A tryptophan sits among aromatic and aliphatic neighbours on a helix of the SMODS and SLOG-associating 2TM effector domain-containing protein from Oceanospirillales. This protein is the target, and the binder is a 92-residue minibinder with two helices. All structures and binding changes here are computed, not measured.

Target sequence: MSDKETPARILVHCMIFRRWQLYWFTLHYLAGITAIVAGGLATAAAAESGPVFITGNAWLWGLLSAFLSGVVTFLSPLQKARDYKQAYYLLDTAIVRYQSHLSSASELLNQYEQAKHIVLFGEAKAAAEMADED

Starting binder: SDELEELDKKIKKDAKLFYTALKLIHAALAIVYIVAYFTIKKAIEKAKKAGKDPKAVEKAEKELDEGFKENMEAHVKTFKLIIKGMKEDLSL

This is the structural model for those sequences.
């Protein structure tokens, strides 16, 4: 049993979506954890608790925490990671189904178009949810 | 076609934003290290004035300065790695 050939463009975009999902996910959590730690150090500095490099530099810890919180807020890395994750999962599933002879080339292309729309218009998901009018 | 071109532009824009954020975060953390270094250096100067165990204080200062050099070299290497990653991910 041999797998169907999948167009190289689709495979490349699938790999790109996975890579950027992992990159944005990692950025979100590393920046977020570091911001929380810096905020704790600023609190410790205000309470005059800890070694001199903590207590003597309260302004530094506060600025670092605010900066990292601003990066997370401005770039929305978790939302970017979610959009790439949804596109990756949709496209990866479609590729596996096509290679396993469970779907047509037309279905693969349709799922590829949907995956591209998720990356391009992540807000389309939010807009669709509003249109559903709970 | 037009959606493919827009997709590639979006991914490239996201990549630029990602690596810019990495560079700024790395710079912020390097500044934190530099401030910590000078805070400890000031404490060493205070110990020198007090005259307490001058041989141990001199050894501590030497180790601090050597550590600073090594950490600044690591900072430069890390910054070069971020730039290299940016080039590779923007299809250069």
């Amino acid at each position: 049993m041999s797998d169907k050939e999948t167009p190289a463009r689709i495979l490349v975009h699938c790999m790109i979506f996975r890579r950027w999902q992992l990159y944005w996910f990692t950025l979100h959590y590393l920046a977020g954890i570091t911001a929380i730690v810096a905020g704790g150090l600023a609190t410790a500095a205000a309470a005059e608790s800890g070694p001199v490099f903590i207590t003597g530099n309260a302004w530094l810890w506060g600025l670092l925490s605010a900066f990292l919180s601003g990066v997370v807020t401005f770039l929305s890395p978790l939302q970017k990671a979610r959009d790439y994750k949804q596109a990756y999962y949709l496209l990866d599933t479609a590729i596996v189904r096509y290679q396993s002879h469970l779907s047509s080339a037309s279905e693969l292309l349709n799922q590829y178009e949907q995956a591209k729309h998720i990356v391009l218009f992540g807000e389309a998901k939010a807009a669709a949810e509003m249109a559903d009018e709970d | 076609s037009d959606e493919l071109e827009e997709l590639d532009k979006k991914i490239k824009k996201d990549a630029k934003l990602f690596y810019t954020a990495l560079k700024l975060i790395h710079a912020a953390l390097a500044i934190v290290y530099i401030v910590a270094y000078f805070t400890i250096k000031k404490a060493i100067e205070k110990a020198k004035k007090a005259g307490k165990d001058p041989k141990a204080v001199e050894k501590a200062e030497k180790e601090l300065d050597e550590g600073f050099k090594e950490n600044m070299e690591a900072h430069v290497k890390t910054f070069k790695l971020i730039i290299k990653g940016m080039k590779e991910d923007l299809s250069l």

The tryptophan is the target's W20. Each step substitutes binder residues in the best design so far and is compared with that design.

## Step 1: F18I/V35I

If F18I/V35I is introduced, predicted binding weakens sharply. The binder's F18 lies against the target's W20, Y23, W24 and L27, and V35 meets target L60. Isoleucine may fill that aromatic patch poorly, but the variant has no reliable modelled placement to inspect. The starting design stays.

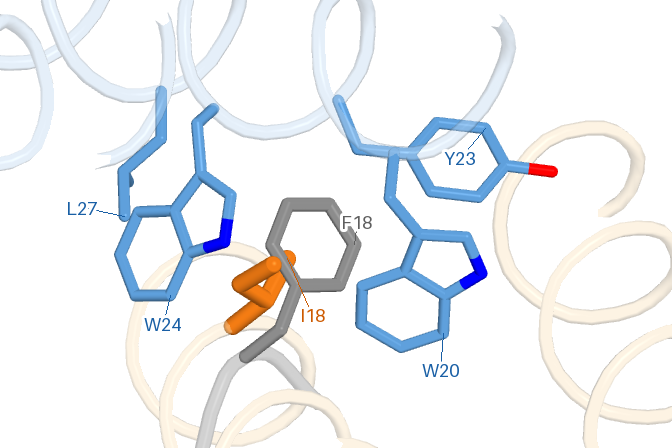
F18I beside target W20, Y23, W24 and L27, with the old side chain gray, the new one orange and target residues blue. Throughout, dashed lines are the polar contacts of just the one model drawn; the text follows the consensus of the predictions, so the two can differ.

## Step 2: D8Y/K10A/D89K

With D8Y/K10A/D89K in place, predicted binding is far weaker. Originally, binder D8 hydrogen-bonds to target H13, K10 sits near target K80, and D89 forms a salt bridge with target R19. Lysine at 89 could repel that arginine, though the model finds no convincing arrangement and the three effects cannot be separated. None is kept.

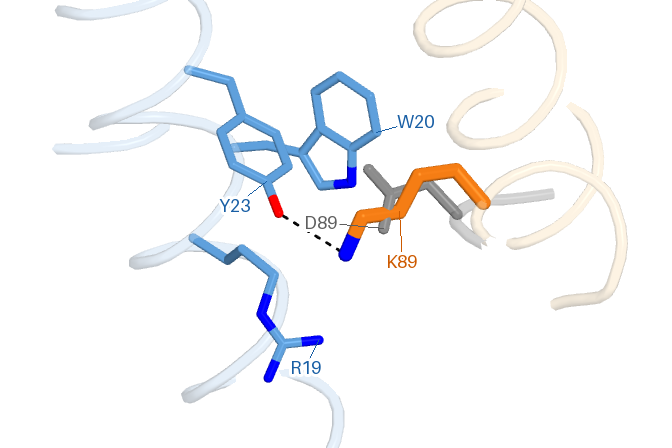
D89K with target R19, W20 and Y23.

## Step 3: E3D/D14T

What E3D/D14T does to predicted binding is weaken it greatly. Binder E3 hydrogen-bonds to target H117, while D14 pairs with target K80 and hydrogen-bonds to Y84. The replacements may not reach these polar partners, but the variant's placement is too uncertain to tell. Both are dropped.

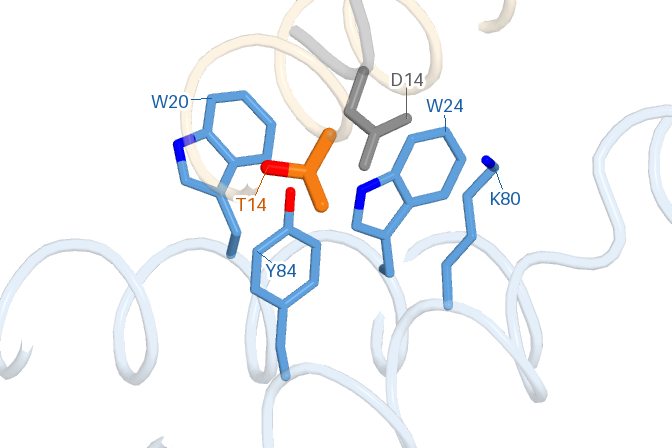
D14T, laid onto the earlier design's pose, with target W20, W24, K80 and Y84.

## Step 4: L4D/A36I

With L4D/A36I, the binder is predicted to hold the target more firmly. Leucine at 4 merely rests against the target's positively charged R9 and K116, whereas aspartate forms salt bridges with both and hydrogen-bonds to Y112. At 36, isoleucine reaches target F53 and W61, where alanine had no lasting contact. Either substitution could explain the gain, and the pair becomes the best design so far.

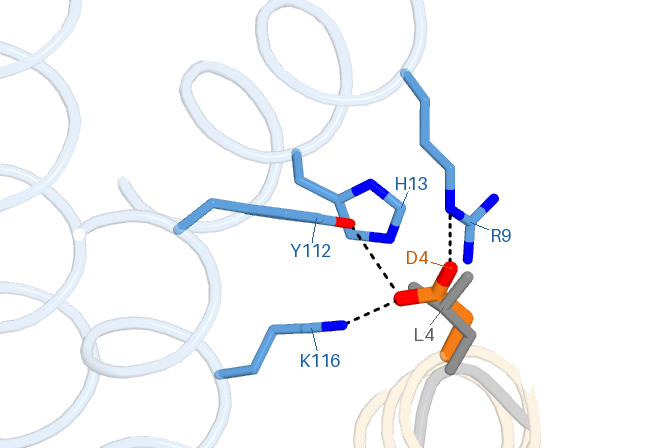
L4D with target R9, H13, Y112 and K116.

## Step 5: E6K/L17N/D89N

If E6K/L17N/D89N is introduced, predicted binding stays about the same. Binder N89 loses the salt bridge to target R19 but remains against W20, so that charge pair seems dispensable. N17 only grazes target L75, which leucine contacted fully, and position 6 stays marginal to target L120. The variant is set aside.

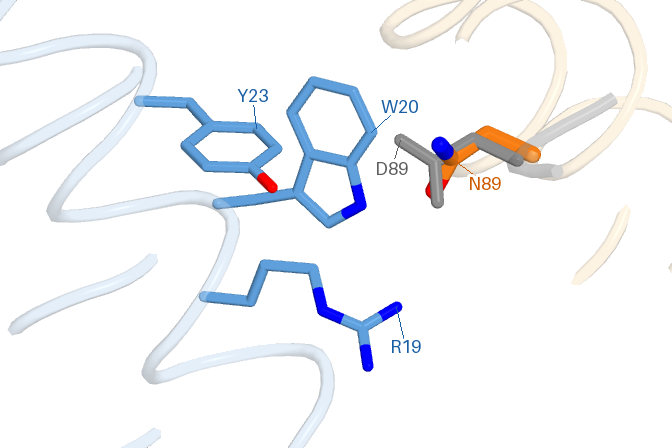
D89N with target R19, W20 and Y23.

## Step 6: E3V/L24Q/I25V

With E3V/L24Q/I25V in place, predicted binding is weaker. Binder V3 rests on target K116, but its side chain cannot replace the hydrogen bond to H117. The smaller V25 trades target F67 and L68 for L30, while polar Q24 moves against the F67 ring. Poorer chemical matching at any of these sites may be responsible, and none is carried forward.

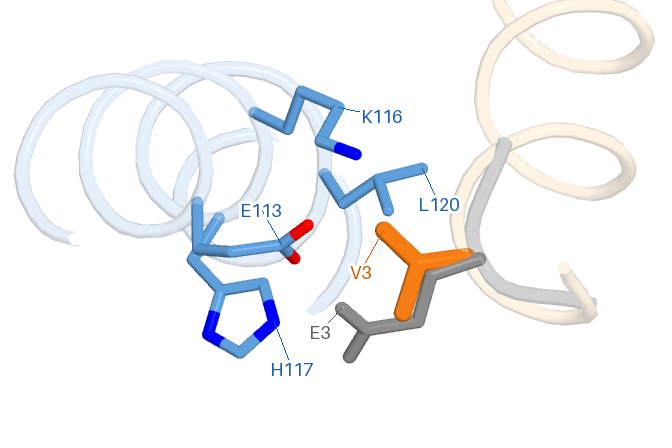
E3V with target E113, K116, H117 and L120.

## Step 7: D14Q/I25G/V32T

What D14Q/I25G/V32T does to predicted binding is leave it about as it is. Binder Q14 gives up the salt bridge with target K80 but keeps the Y84 hydrogen bond. G25 largely leaves target F67 and L68, and T32 loses L64. New hydrogen bonds from binder K10 to the backbone of target V119 and L120 may compensate. The step 4 design stays.

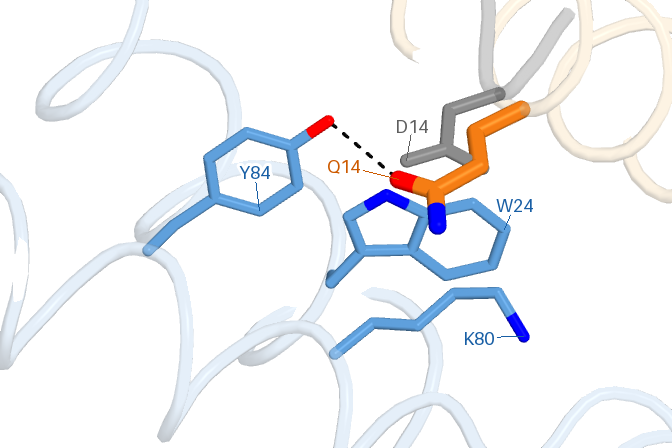
D14Q with target W24, K80 and Y84.

## Step 8: V32T/V35I

With V32T/V35I, the binder is predicted to hold the target about as firmly. Threonine resembles valine in shape and keeps target L60 and W61, though not L64. Binder I35 meets target W59 and L60 just as valine does. This tolerance suggests that F18I was the costlier substitution in step 1. Neither change is adopted.

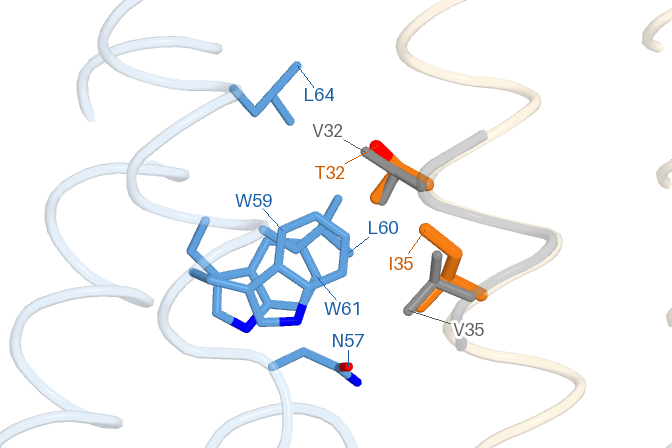
V32T/V35I with target N57, W59, L60, W61 and L64.

## Step 9: E3S/I11F/L29F

If E3S/I11F/L29F is introduced, predicted binding improves. Binder S3 hydrogen-bonds to target E113 and K116, removing a negative charge that sat beside E113. Isoleucine at 11 touched only target I16, whereas phenylalanine also reaches H13, F17, W20 and Y84, a largely aromatic hollow that plausibly suits a ring. F29 exchanges target L64 for L30.

The binder also shifts, bringing its V32 against target T34 and V37, and its V35 against L41, F53, I54 and W61. The three substitutions share the credit and enter the best design so far.

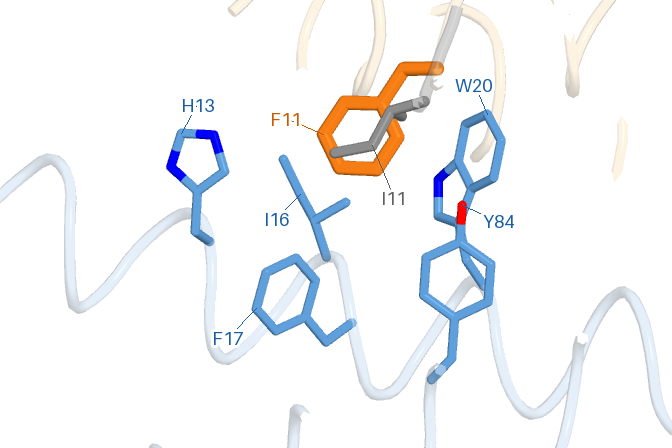
I11F with target H13, I16, F17, W20 and Y84.

## Step 10: L17T/K49E

With L17T/K49E in place, predicted binding is about the same. Binder T17 still meets target L75, and position 49 has no lasting target contact with either charge. Together with step 5, this suggests that position 17 is permissive. The variant is not kept.

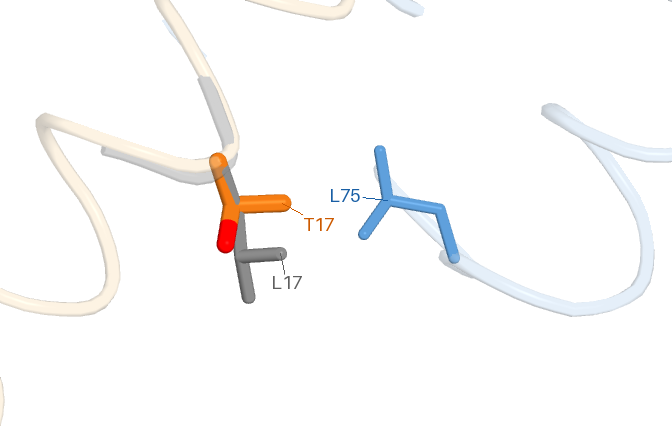
L17T with target L75.

## Step 11: K16L/V32T

What K16L/V32T does to predicted binding is weaken it. Binder position 16 stays off the interface, while T32 keeps target V37 but loses T34. Nearby, binder V35 loses target L41. Threonine was tolerated before the shift, so its hydroxyl may suit the new surroundings less well, though an indirect effect of K16L is possible. Both are dropped.

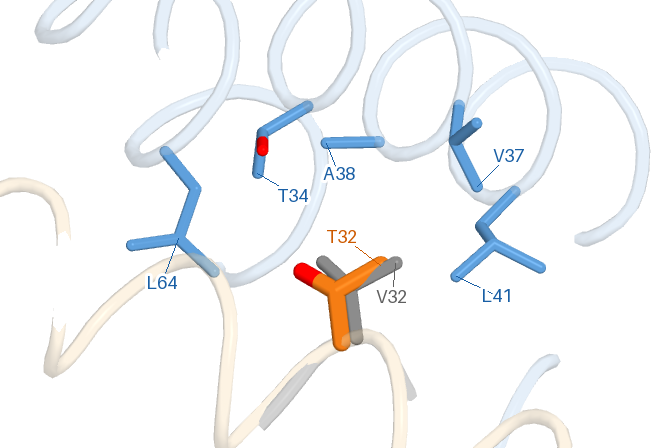
V32T with target T34, V37, A38, L41 and L64.

## Step 12: K10Q/V32T/V35I

With K10Q/V32T/V35I, the binder is predicted to hold the target less firmly. Binder Q10 removes a like charge near target K80 but loses V119. T32 again loses target T34, and I35 retains only W61. The pair that was harmless in step 8 may fit the shifted interface poorly, although K10Q could contribute. The step 9 design stays.

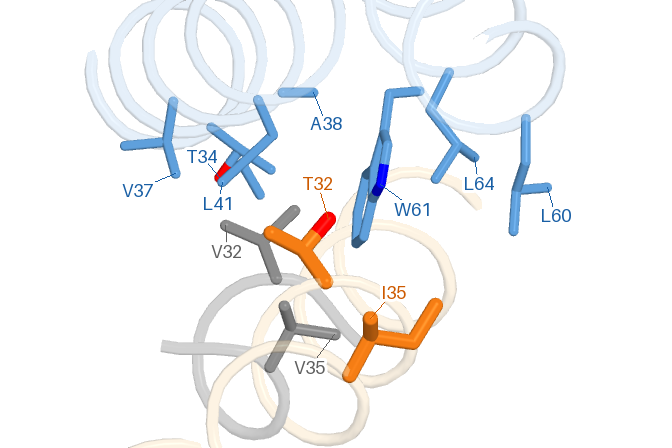
V32T/V35I with target T34, V37, A38, L41, L60, W61 and L64.

## Step 13: K9A/V35I

If K9A/V35I is introduced, predicted binding weakens. Binder position 9 has no stable target contact either way. I35 leaves valine's pocket for target W59 and L60, its partners before the shift, and binder F11 loses target W20. The extra methyl group may be too much for that pocket. The variant is discarded.

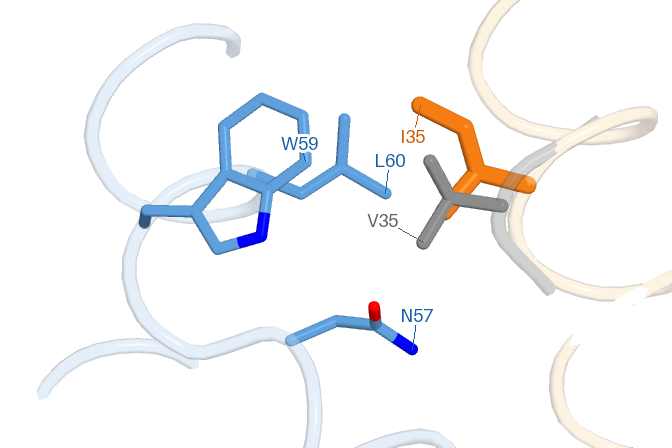
V35I with target N57, W59 and L60, the old binder laid onto the new pose.

## Step 14: A21G/F29W

With A21G/F29W in place, predicted binding is weaker. Binder position 21 only skims target L27 and L75 in both versions, but W29 moves from target L30 to T34 and L64, and binder I25 also loses L30. The larger ring may displace the helix, or glycine may destabilize it. Neither is kept.

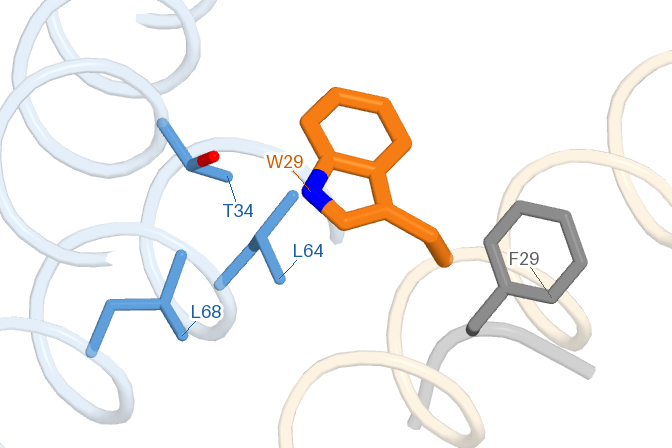
F29W with target T34, L64 and L68, the old binder laid onto the new pose.

## Step 15: F11W/M86V

What F11W/M86V does to predicted binding is weaken it severely. Binder W11 keeps only target I16, suggesting that tryptophan is too bulky for the hollow. On the binder's second helix, M86 lies against target W20 and Y23, with a backbone hydrogen bond to Y23, and the shorter valine loses all of this. Either loss could matter, and both substitutions are dropped.

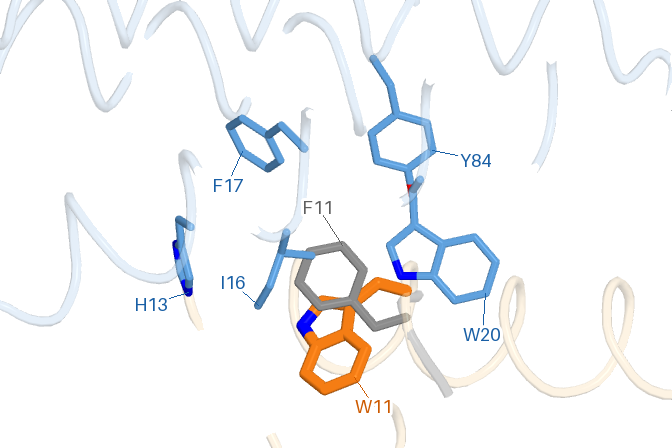
F11W with target H13, I16, F17, W20 and Y84.

## Step 16: S3W/D4E/M86I

With S3W/D4E/M86I, the binder is predicted to hold the target less firmly. Binder E4 preserves aspartate's contacts, but W3 exchanges the hydrogen bonds to target E113 and K116 for contact with H117, L120 and F121. I86 still touches target Y23 but loses the hydrogen bond and W20, and the binder shifts. Positions 3 and 86 are the likelier causes, and the variant is not kept.

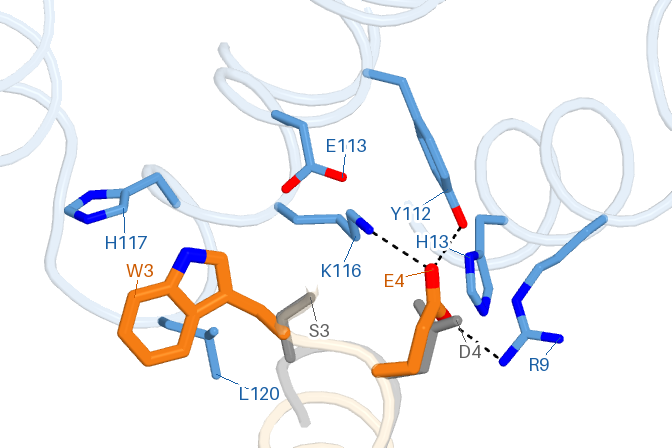
S3W and D4E with target R9, H13, Y112, E113, K116, H117 and L120.

## What the target wants

The best design overall comes from step 9 and carries E3S/L4D/I11F/L29F/A36I.

Final binder: SDSDEELDKKFKKDAKLFYTALKLIHAAFAIVYIVIYFTIKKAIEKAKKAGKDPKAVEKAEKELDEGFKENMEAHVKTFKLIIKGMKEDLSL

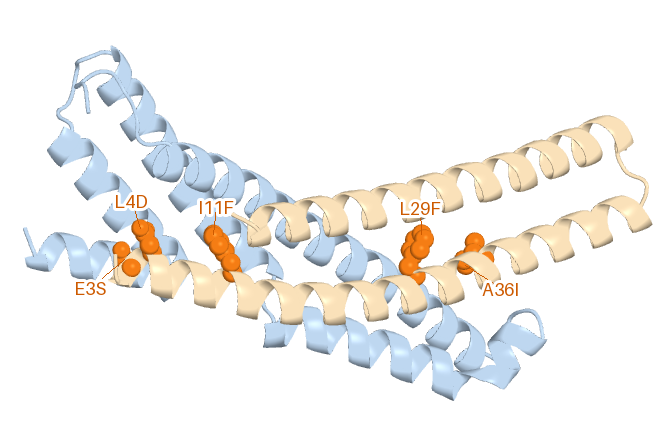
The final complex, with the target pale blue, the binder pale orange and side chains that differ from the start as orange spheres.

Because substitutions came in groups, the preferences at single positions are inferences. At the start of the binder's first helix, the predictions favor a small hydrogen-bonding residue at 3, beside target E113 and K116, and an acid at 4, between target R9 and K116. Around target W20 and its aromatic neighbours, they favor phenylalanine at binder positions 11 and 18 and the long, unbranched methionine at 86. Binder position 14 appears to need a polar side chain that reaches target Y84, with charge optional there and at 89.

Farther along, the predictions favor closely fitted hydrophobic residues on the binder: phenylalanine at 29 against target L30, valine at 32 and isoleucine at 36 near target V37, and valine at 35 among target L41, F53, I54 and W61. They argue against tryptophan at 3, 11 or 29, valine or isoleucine at 86, and possibly lysine facing target R19. Once the binder sits in its final position, they also disfavor changes as small as V32T and V35I.